The target is the DUF2799 domain-containing protein from Pectobacteriaceae.

Target sequence: MKYSYVLAVILLMTACQSNVPSLPAKSESGFWYETGYQDAISGVVVKDDSTLQEWFGNPQIERETYLRGYQAGQSAFCRAGNMEEWGKAGKNFPASCDGVESAETLRTRWQQNLP

Starting minibinder: DLSDEEIEQLLYLEVLKELPDASVEYWIFNFDKKRGRYVTLGFWFDANTGKRYLAMAYYFEENGEIKIELEIKEL

The two are predicted to dock like this:
């Protein structure tokens, strides 16, 4: 009975340490793509390399992948319906949409929906 | 002394404690030489609520004492 307690504690501690590499399959490119996508749909300006390094503790930057994600996020987010919702919410025009081809039209739609 | 892999696992578990119903979708782990700390960053998704999170977790030694700090932002 005493040895069962000791074994259970050791097994629990070992199991907690060794059985929790249920981390996702590493996809560093997936992380950088998603970072760019989330920045764009959050309405924030594209980050430069130094900003990305500062935020993420100087990791190896996948700039091209970040930009692809950002462009995909712009395509998904910079649309008239979203600009209406942002305008109704009283938010500033999203900086991520300033550089898209339809920016003037989107800014008008956003402005028309301000409270 | 914990290995890099053990520190990564520990930081994952600390985030999971704060987001018990979420799962991580994308994840990086690094040692920040400038600040002298381990860093994890991950995108987490809660399928029950549809909410997404950016979770940043740090592991460092300060005055001989181990510190863990979490910063979790809803997206």
């Amino acid at each position: 009975m005493k040895y069962s307690y000791v074994l259970a504690v050791i097994l629990l501690m070992t199991a907690c340490q060794s059985n929790v590499p249920s981390l996702p399959a590493k996809s560093e490119s997936g992380f950088w793509y998603e970072t760019g996508y989330q920045d764009a749909i959050s309405g924030v300006v594209v980050k430069d390399d130094s900003t990305l390094q500062e935020w993420f503790g100087n990791p190896q930057i996948e700039r091209e992948t970040y930009l692809r994600g950002y462009q995909a996020g712009q395509s998904a987010f910079c649309r008239a319906g979203n600009m209406e919702e942002w305008g109704k919410a009283g938010k500033n025009f999203p900086a991520s949409c300033d550089g898209v081809e339809s920016a003037e039209t989107l800014r008008t739609r956003w402005q028309q929906n301000l409270p | 002394d914990l290995s890099d892999e053990e520190i990564e696992q520990l930081l994952y578990l600390e985030v999971l404690k704060e987001l018990p119903d979420a799962s991580v979708e994308y994840w990086i782990f690094n040692f920040d030489k400038k600040r002298g700390r381990y860093v994890t960053l991950g995108f987490w998704f809660d399928a029950n609520t549809g909410k997404r999170y950016l979770a940043m977790a740090y592991y460092f030694e300060e005055n001989g004492e181990i510190k863990i700090e979490l910063e979790i932002k809803e997206l």

All structures and outcomes here are computed predictions, untested in the laboratory.

What happens on changing the binder's tyrosine 26 to histidine, in its first strand? Predicted binding is about the same. Either ring rests against the target's Gly30, Phe31 and Glu34, suggesting that a smaller flat side chain covers this patch adequately. The starting design remains the template, the best design so far, on which each round builds.

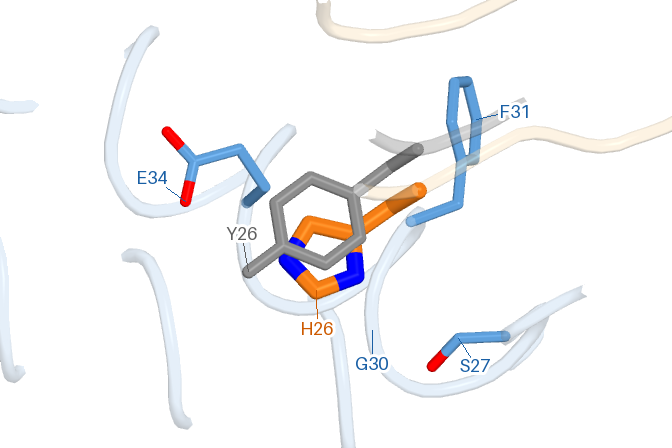
Tyrosine 26 (gray) to histidine (orange), with target Ser27, Gly30, Phe31 and Glu34 in blue. Each close-up shows one of several predicted models, with close polar atoms joined by dashes; the description keeps to bonds found in a majority of the models.

What about two replacements in the third strand, arginine 52 to lysine and methionine 56 to serine? Predicted binding is stronger, and both enter the template. Neither old residue touches the target steadily, nor does the new serine, while the lysine only grazes target Glu34 and Gln38. These contacts do not explain the gain or show which replacement matters.

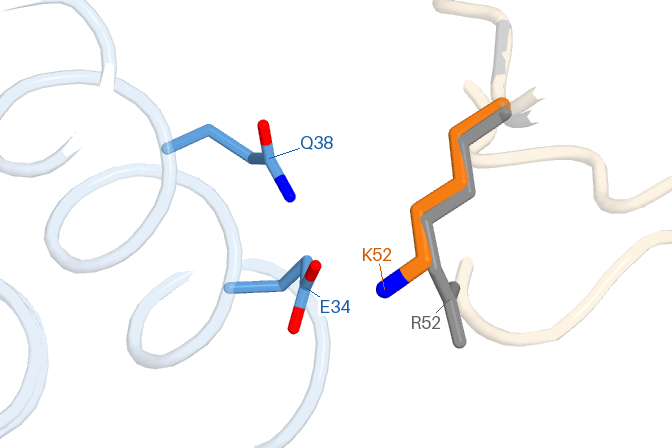
Arginine 52 to lysine, with target Glu34 and Gln38.

How does the design respond to changing phenylalanine 29 to alanine, in the first strand? Predicted binding becomes far stronger, and the alanine is kept. Both side chains merely brush target Lys26, but the binder's Tyr12 and Trp27 gain hydrogen bonds to the backbone of target Ser22 and Pro24, respectively, while its Glu8 leaves target Leu23. Removing the bulky ring may let this target loop settle against the binder.

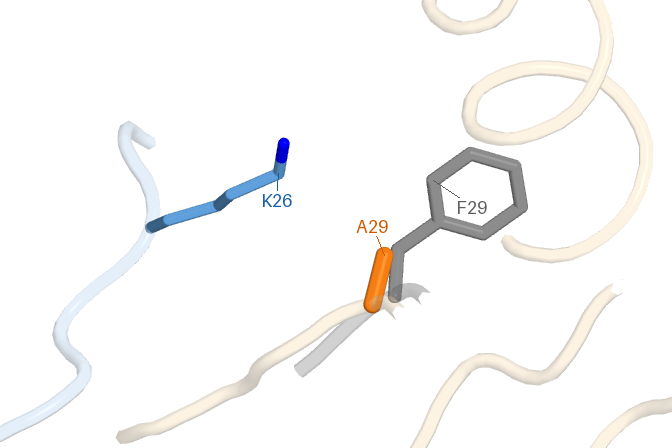
Phenylalanine 29 to alanine, with target Lys26.

What if a round changes tyrosine 12 to asparagine in the helix and asparagine 30 to threonine in the first strand? Predicted binding is far weaker, so the template stands. In the template, Tyr12 lies along target Pro21, Ser22 and Leu23, and Asn30 hydrogen-bonds to the backbone of target Gly57 and Asn58. The variant cannot be placed reliably on the target, and either replacement could be responsible.

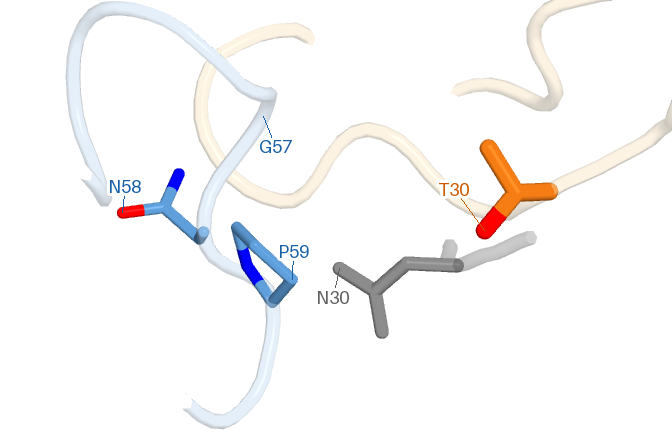
Asparagine 30 to threonine, overlaid on the template's pose, with target Gly57, Asn58 and Pro59.

And tyrosine 26 to leucine with asparagine 30 to leucine, both in the first strand? The pair gives far weaker predicted binding and is dropped. No dependable arrangement of the complex emerges. Leucine offers neither a flat ring for target Gly30 and Phe31 nor an amide for the backbone of target Gly57, but the two losses cannot be separated.

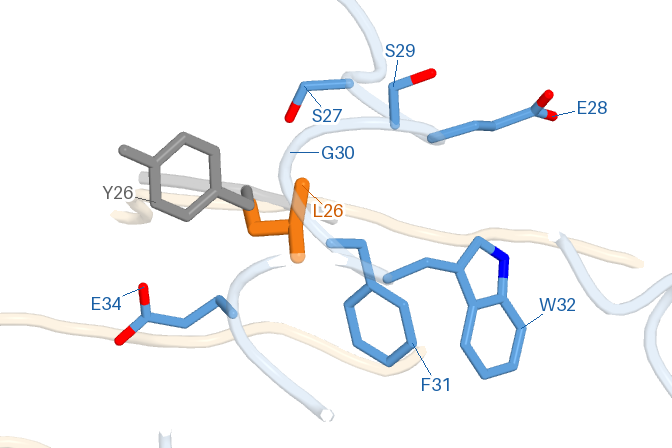
Tyrosine 26 to leucine, overlaid on the template's pose, with target Gly30, Phe31 and Glu34.

What follows from changing aspartate 32 to glutamine, further along that strand? Predicted binding is far weaker, and aspartate stays. It sits against target Gly57 and hydrogen-bonds to Asn58, whereas glutamine only skims target Phe56 and Gly57. The salt bridge from binder Arg35 to target Glu54 also disappears. The longer, neutral side chain probably fits this loop poorly.

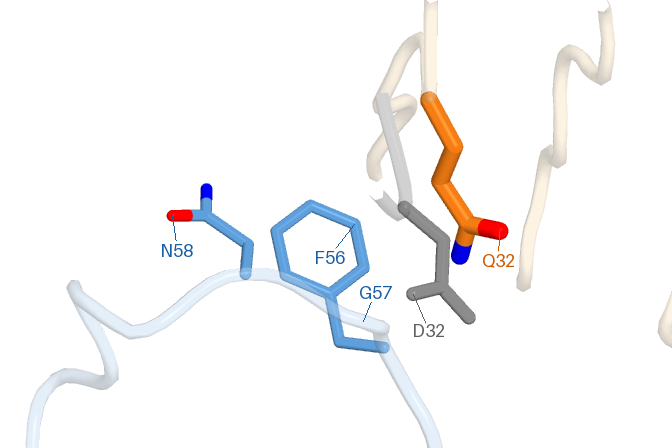
Aspartate 32 to glutamine, with target Phe56, Gly57 and Asn58.

How do tryptophan 27 to glutamine, in the first strand, and phenylalanine 43 to tryptophan, in the second, fare together? They make predicted binding far weaker, and neither is kept. Binder Trp27 packs against and hydrogen-bonds with the target loop from Leu23 to Ser27, which glutamine hardly reaches. Binder Trp43 retains the phenylalanine's contacts and adds a hydrogen bond to target Thr35. Suspicion falls on position 27, though this round does not isolate it.

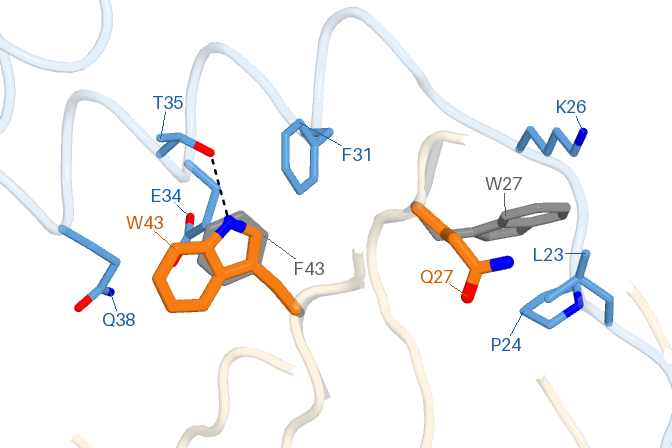
Tryptophan 27 to glutamine and phenylalanine 43 to tryptophan, with target Leu23, Lys26, Phe31 and Thr35.

What does a charge reversal in the third strand, glutamate 61 to lysine, do? Predicted binding is essentially unchanged, and the template keeps glutamate. Neither residue has a lasting contact with the target, which probably explains the indifference.

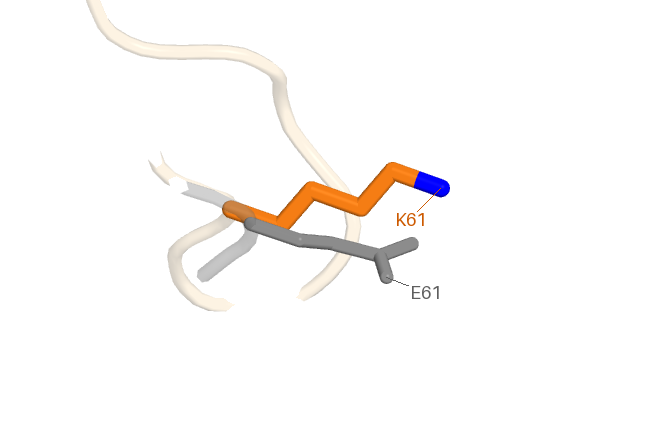
Glutamate 61 to lysine, with no target residue near enough to draw.

What comes of changing alanine 29 to phenylalanine along with isoleucine 66 to threonine, in the fourth strand? Predicted binding is weaker, so both are set aside. Position 66 has no steady target contact either way, and the restored ring again only brushes target Lys26. Binder Trp27 loses its hydrogen bonds to the backbone of target Pro24 and Ala25. That fits the earlier round at position 29, although the threonine may contribute.

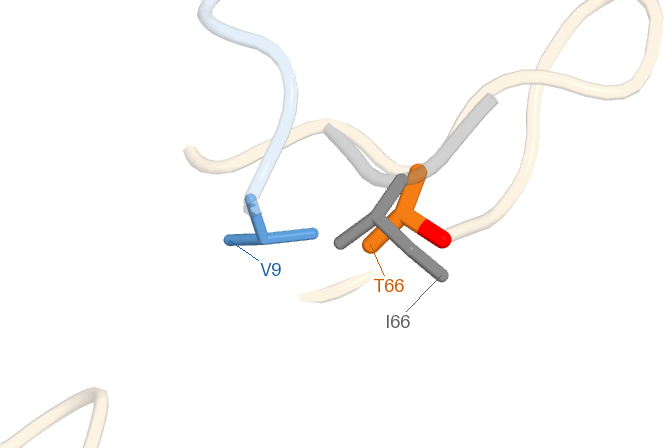
Isoleucine 66 to threonine, with the template overlaid on the new pose and target Val9 drawn.

How does tryptophan 27 to tyrosine compare with the template? Its predicted binding is weaker, and tryptophan remains. Tyrosine still lies along the target loop and hydrogen-bonds with Pro24 and Ser27 there, but the bond to the backbone of target Ala25 is gone. The smaller ring seems only a partial substitute.

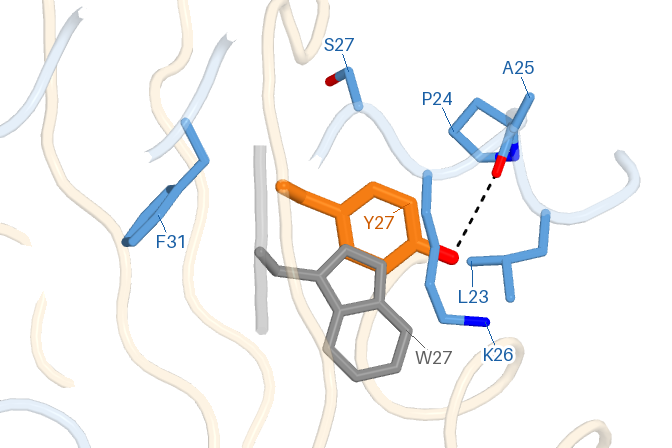
Tryptophan 27 to tyrosine, with target Leu23 through Ser27 and Phe31.

And tryptophan 27 to asparagine? Predicted binding is far weaker, leaving the template as it is. Asparagine holds none of tryptophan's contacts steadily, and the binder shifts on the target. A short polar side chain apparently lacks the surface to support the loop.

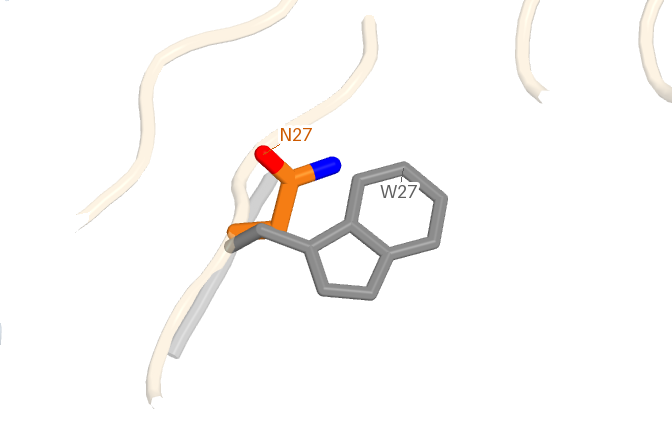
Tryptophan 27 to asparagine, with the template overlaid on the new pose and no target residue nearby.

What is the effect of phenylalanine 43 to histidine? This replacement gives far weaker predicted binding and is discarded. Phenylalanine covers Phe31, Glu34, Thr35 and Gln38 on a target helix. Histidine adds a hydrogen bond to that threonine but loses the glutamine, and the binder moves. The patch may need a larger, more hydrophobic ring.

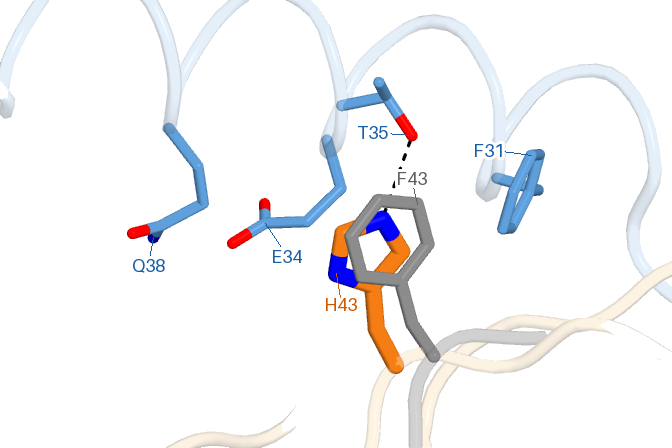
Phenylalanine 43 to histidine, with target Phe31, Glu34, Thr35 and Gln38.

What if tyrosine 12 to isoleucine is paired with glutamate 25 to arginine, in the first strand? Predicted binding is far weaker, and neither carries forward. Isoleucine keeps only target Leu23 of tyrosine's partners and has no hydroxyl to offer the loop backbone. Arginine loses glutamate's faint touch on target Ser27, and binder Trp27 gives up part of its hold. The cost cannot be assigned to either replacement alone.

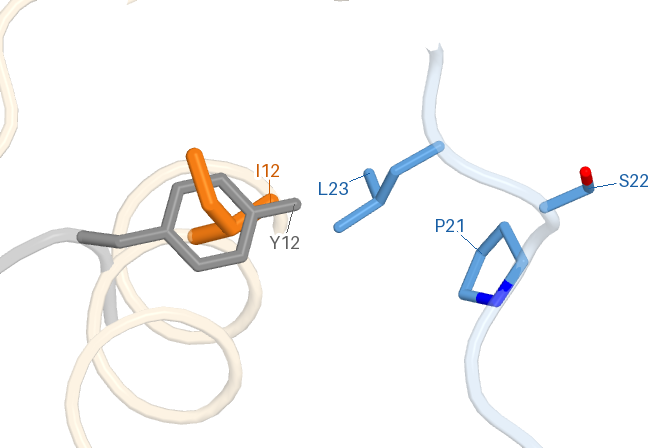
Tyrosine 12 to isoleucine, with target Pro21, Ser22 and Leu23.

How does glutamine 9 to tryptophan, in the helix, turn out? Predicted binding is weaker, so glutamine stays. Where glutamine made only glancing contact, tryptophan presses against target Met13, Pro21, Ser22 and Leu23. However, the binder shifts, its Tyr12 leaving target Ser22 and its Leu16 leaving target Pro21. The added bulk seems to disrupt more than it supplies.

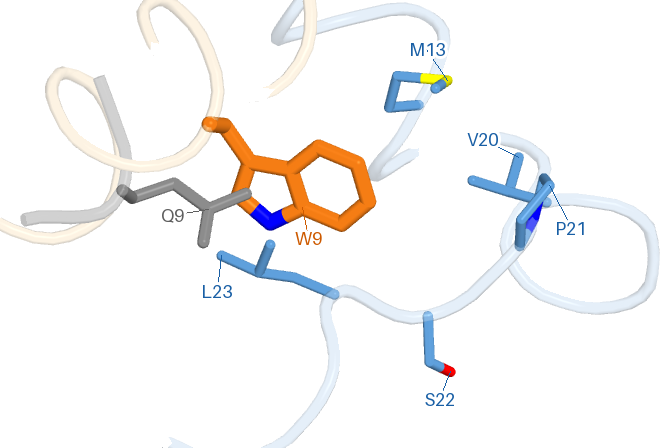
Glutamine 9 to tryptophan, with target Met13 and Val20 through Leu23.

What about alanine 29 to aspartate? The result is weaker predicted binding, and alanine is retained. Aspartate forms a salt bridge with target Lys26, which alanine scarcely touches, while binder Tyr12 loses its hydrogen bond to target Ser22. Taken with phenylalanine, this suggests that a small, neutral side chain suits the position.

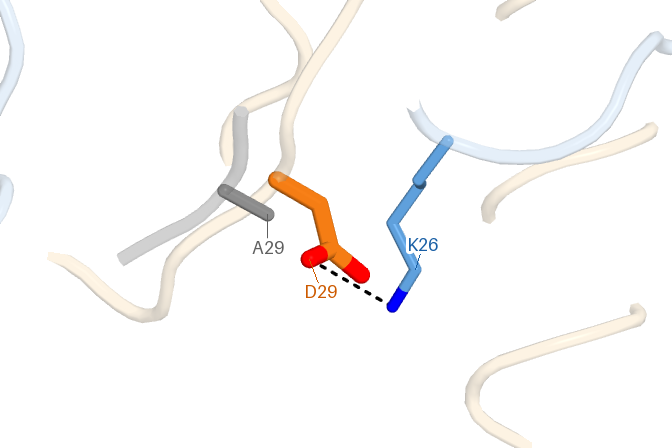
Alanine 29 to aspartate, with target Lys26.

What happens with leucine 41 to asparagine, in the second strand? Predicted binding is stronger, and this variant becomes the template. Asparagine preserves leucine's packing against target Phe31 and Phe56 and adds a hydrogen bond to the latter's backbone. Its amide plausibly helps by supplying a polar partner at a similar size.

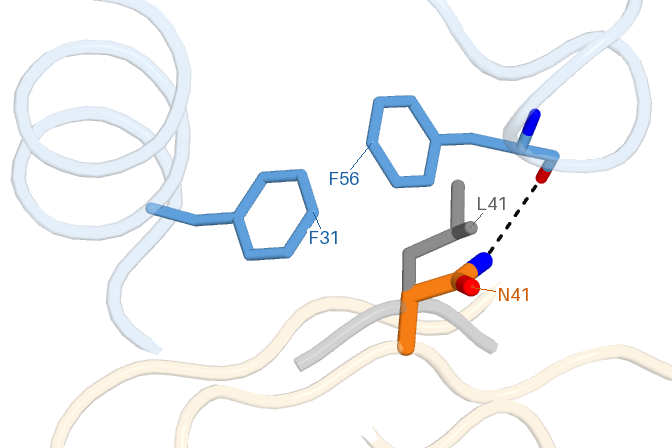
Leucine 41 to asparagine, with target Phe31 and Phe56.

How does isoleucine 28 to leucine, in the first strand, fare? Predicted binding holds about level, so isoleucine stays. Leucine loses target Pro59 but still meets Glu28, Phe31 and Trp32, suggesting that hydrophobic bulk matters more here than branching.

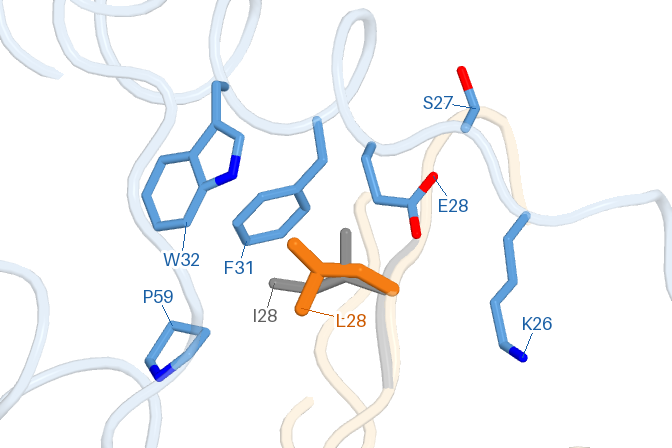
Isoleucine 28 to leucine, with target Glu28, Phe31, Trp32 and Pro59.

What of leucine 16 to histidine, in the helix, with glutamate 25 to glutamine? Predicted binding hardly changes, and neither is adopted. Histidine rests more fully on target Val20 than leucine does, without evident benefit, while position 25 still just grazes target Ser27.

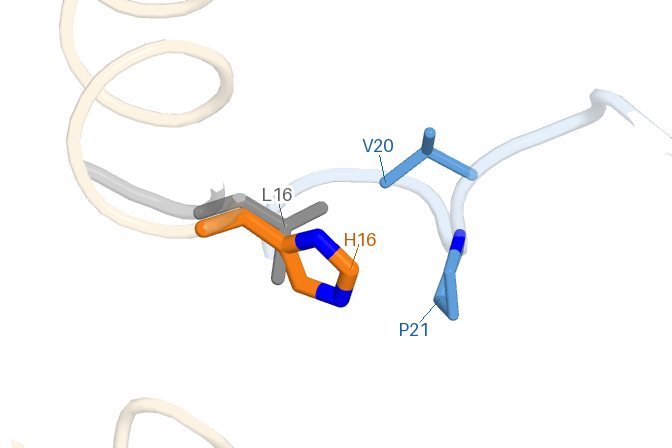
Leucine 16 to histidine, with target Val20 and Pro21.

What does tryptophan 27 to aspartate do? It makes predicted binding far weaker, and the template is unchanged. The position loses its hold on the target loop, the binder moves, and its Leu54 parts from target Phe56. As with asparagine, the missing aromatic surface is the likely cause.

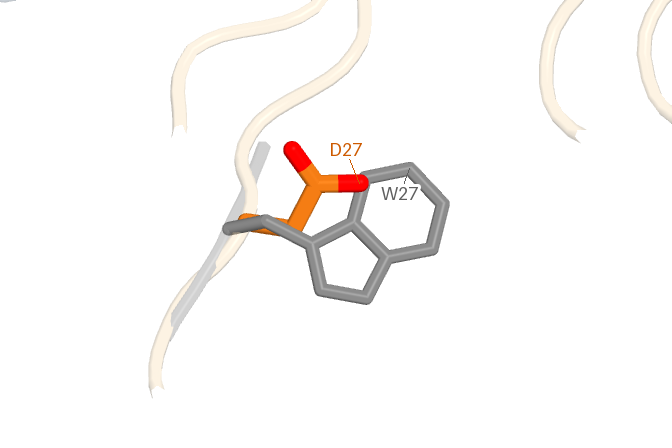
Tryptophan 27 to aspartate, with the template overlaid on the new pose and no target residue nearby.

The best design overall combines phenylalanine 29 to alanine, leucine 41 to asparagine, arginine 52 to lysine and methionine 56 to serine. Its predicted binding is far stronger than the starting design's.

Final sequence: DLSDEEIEQLLYLEVLKELPDASVEYWIANFDKKRGRYVTNGFWFDANTGKKYLASAYYFEENGEIKIELEIKEL

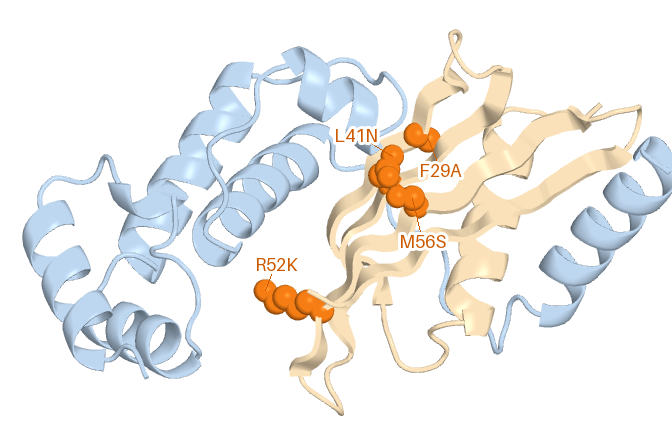
The final complex, with the target pale blue, the binder pale orange and the replaced side chains as orange spheres.

Against this target, the predictions favor a binder that holds the loop from Pro21 to Ser27 with a large aromatic residue, best tryptophan, at binder position 27, and leaves room with alanine at 29. On the target helix around Phe31, they favor phenylalanine at binder position 43 and accept tyrosine or histidine at 26 and isoleucine or leucine at 28. Near target Phe56 to Asn58, they favor short hydrogen-bonding side chains, the binder's Asn41 and Asp32. Binder Tyr12 and Asn30 also bond to the target backbone and look worth keeping, as do its Lys52 and Ser56, though all were changed only in pairs.

The predictions disfavor short polar residues at binder position 27, bulk or negative charge at 29, glutamine at 32, histidine at 43 and tryptophan at 9. A new contact appears to help most when the existing ones stay largely in place.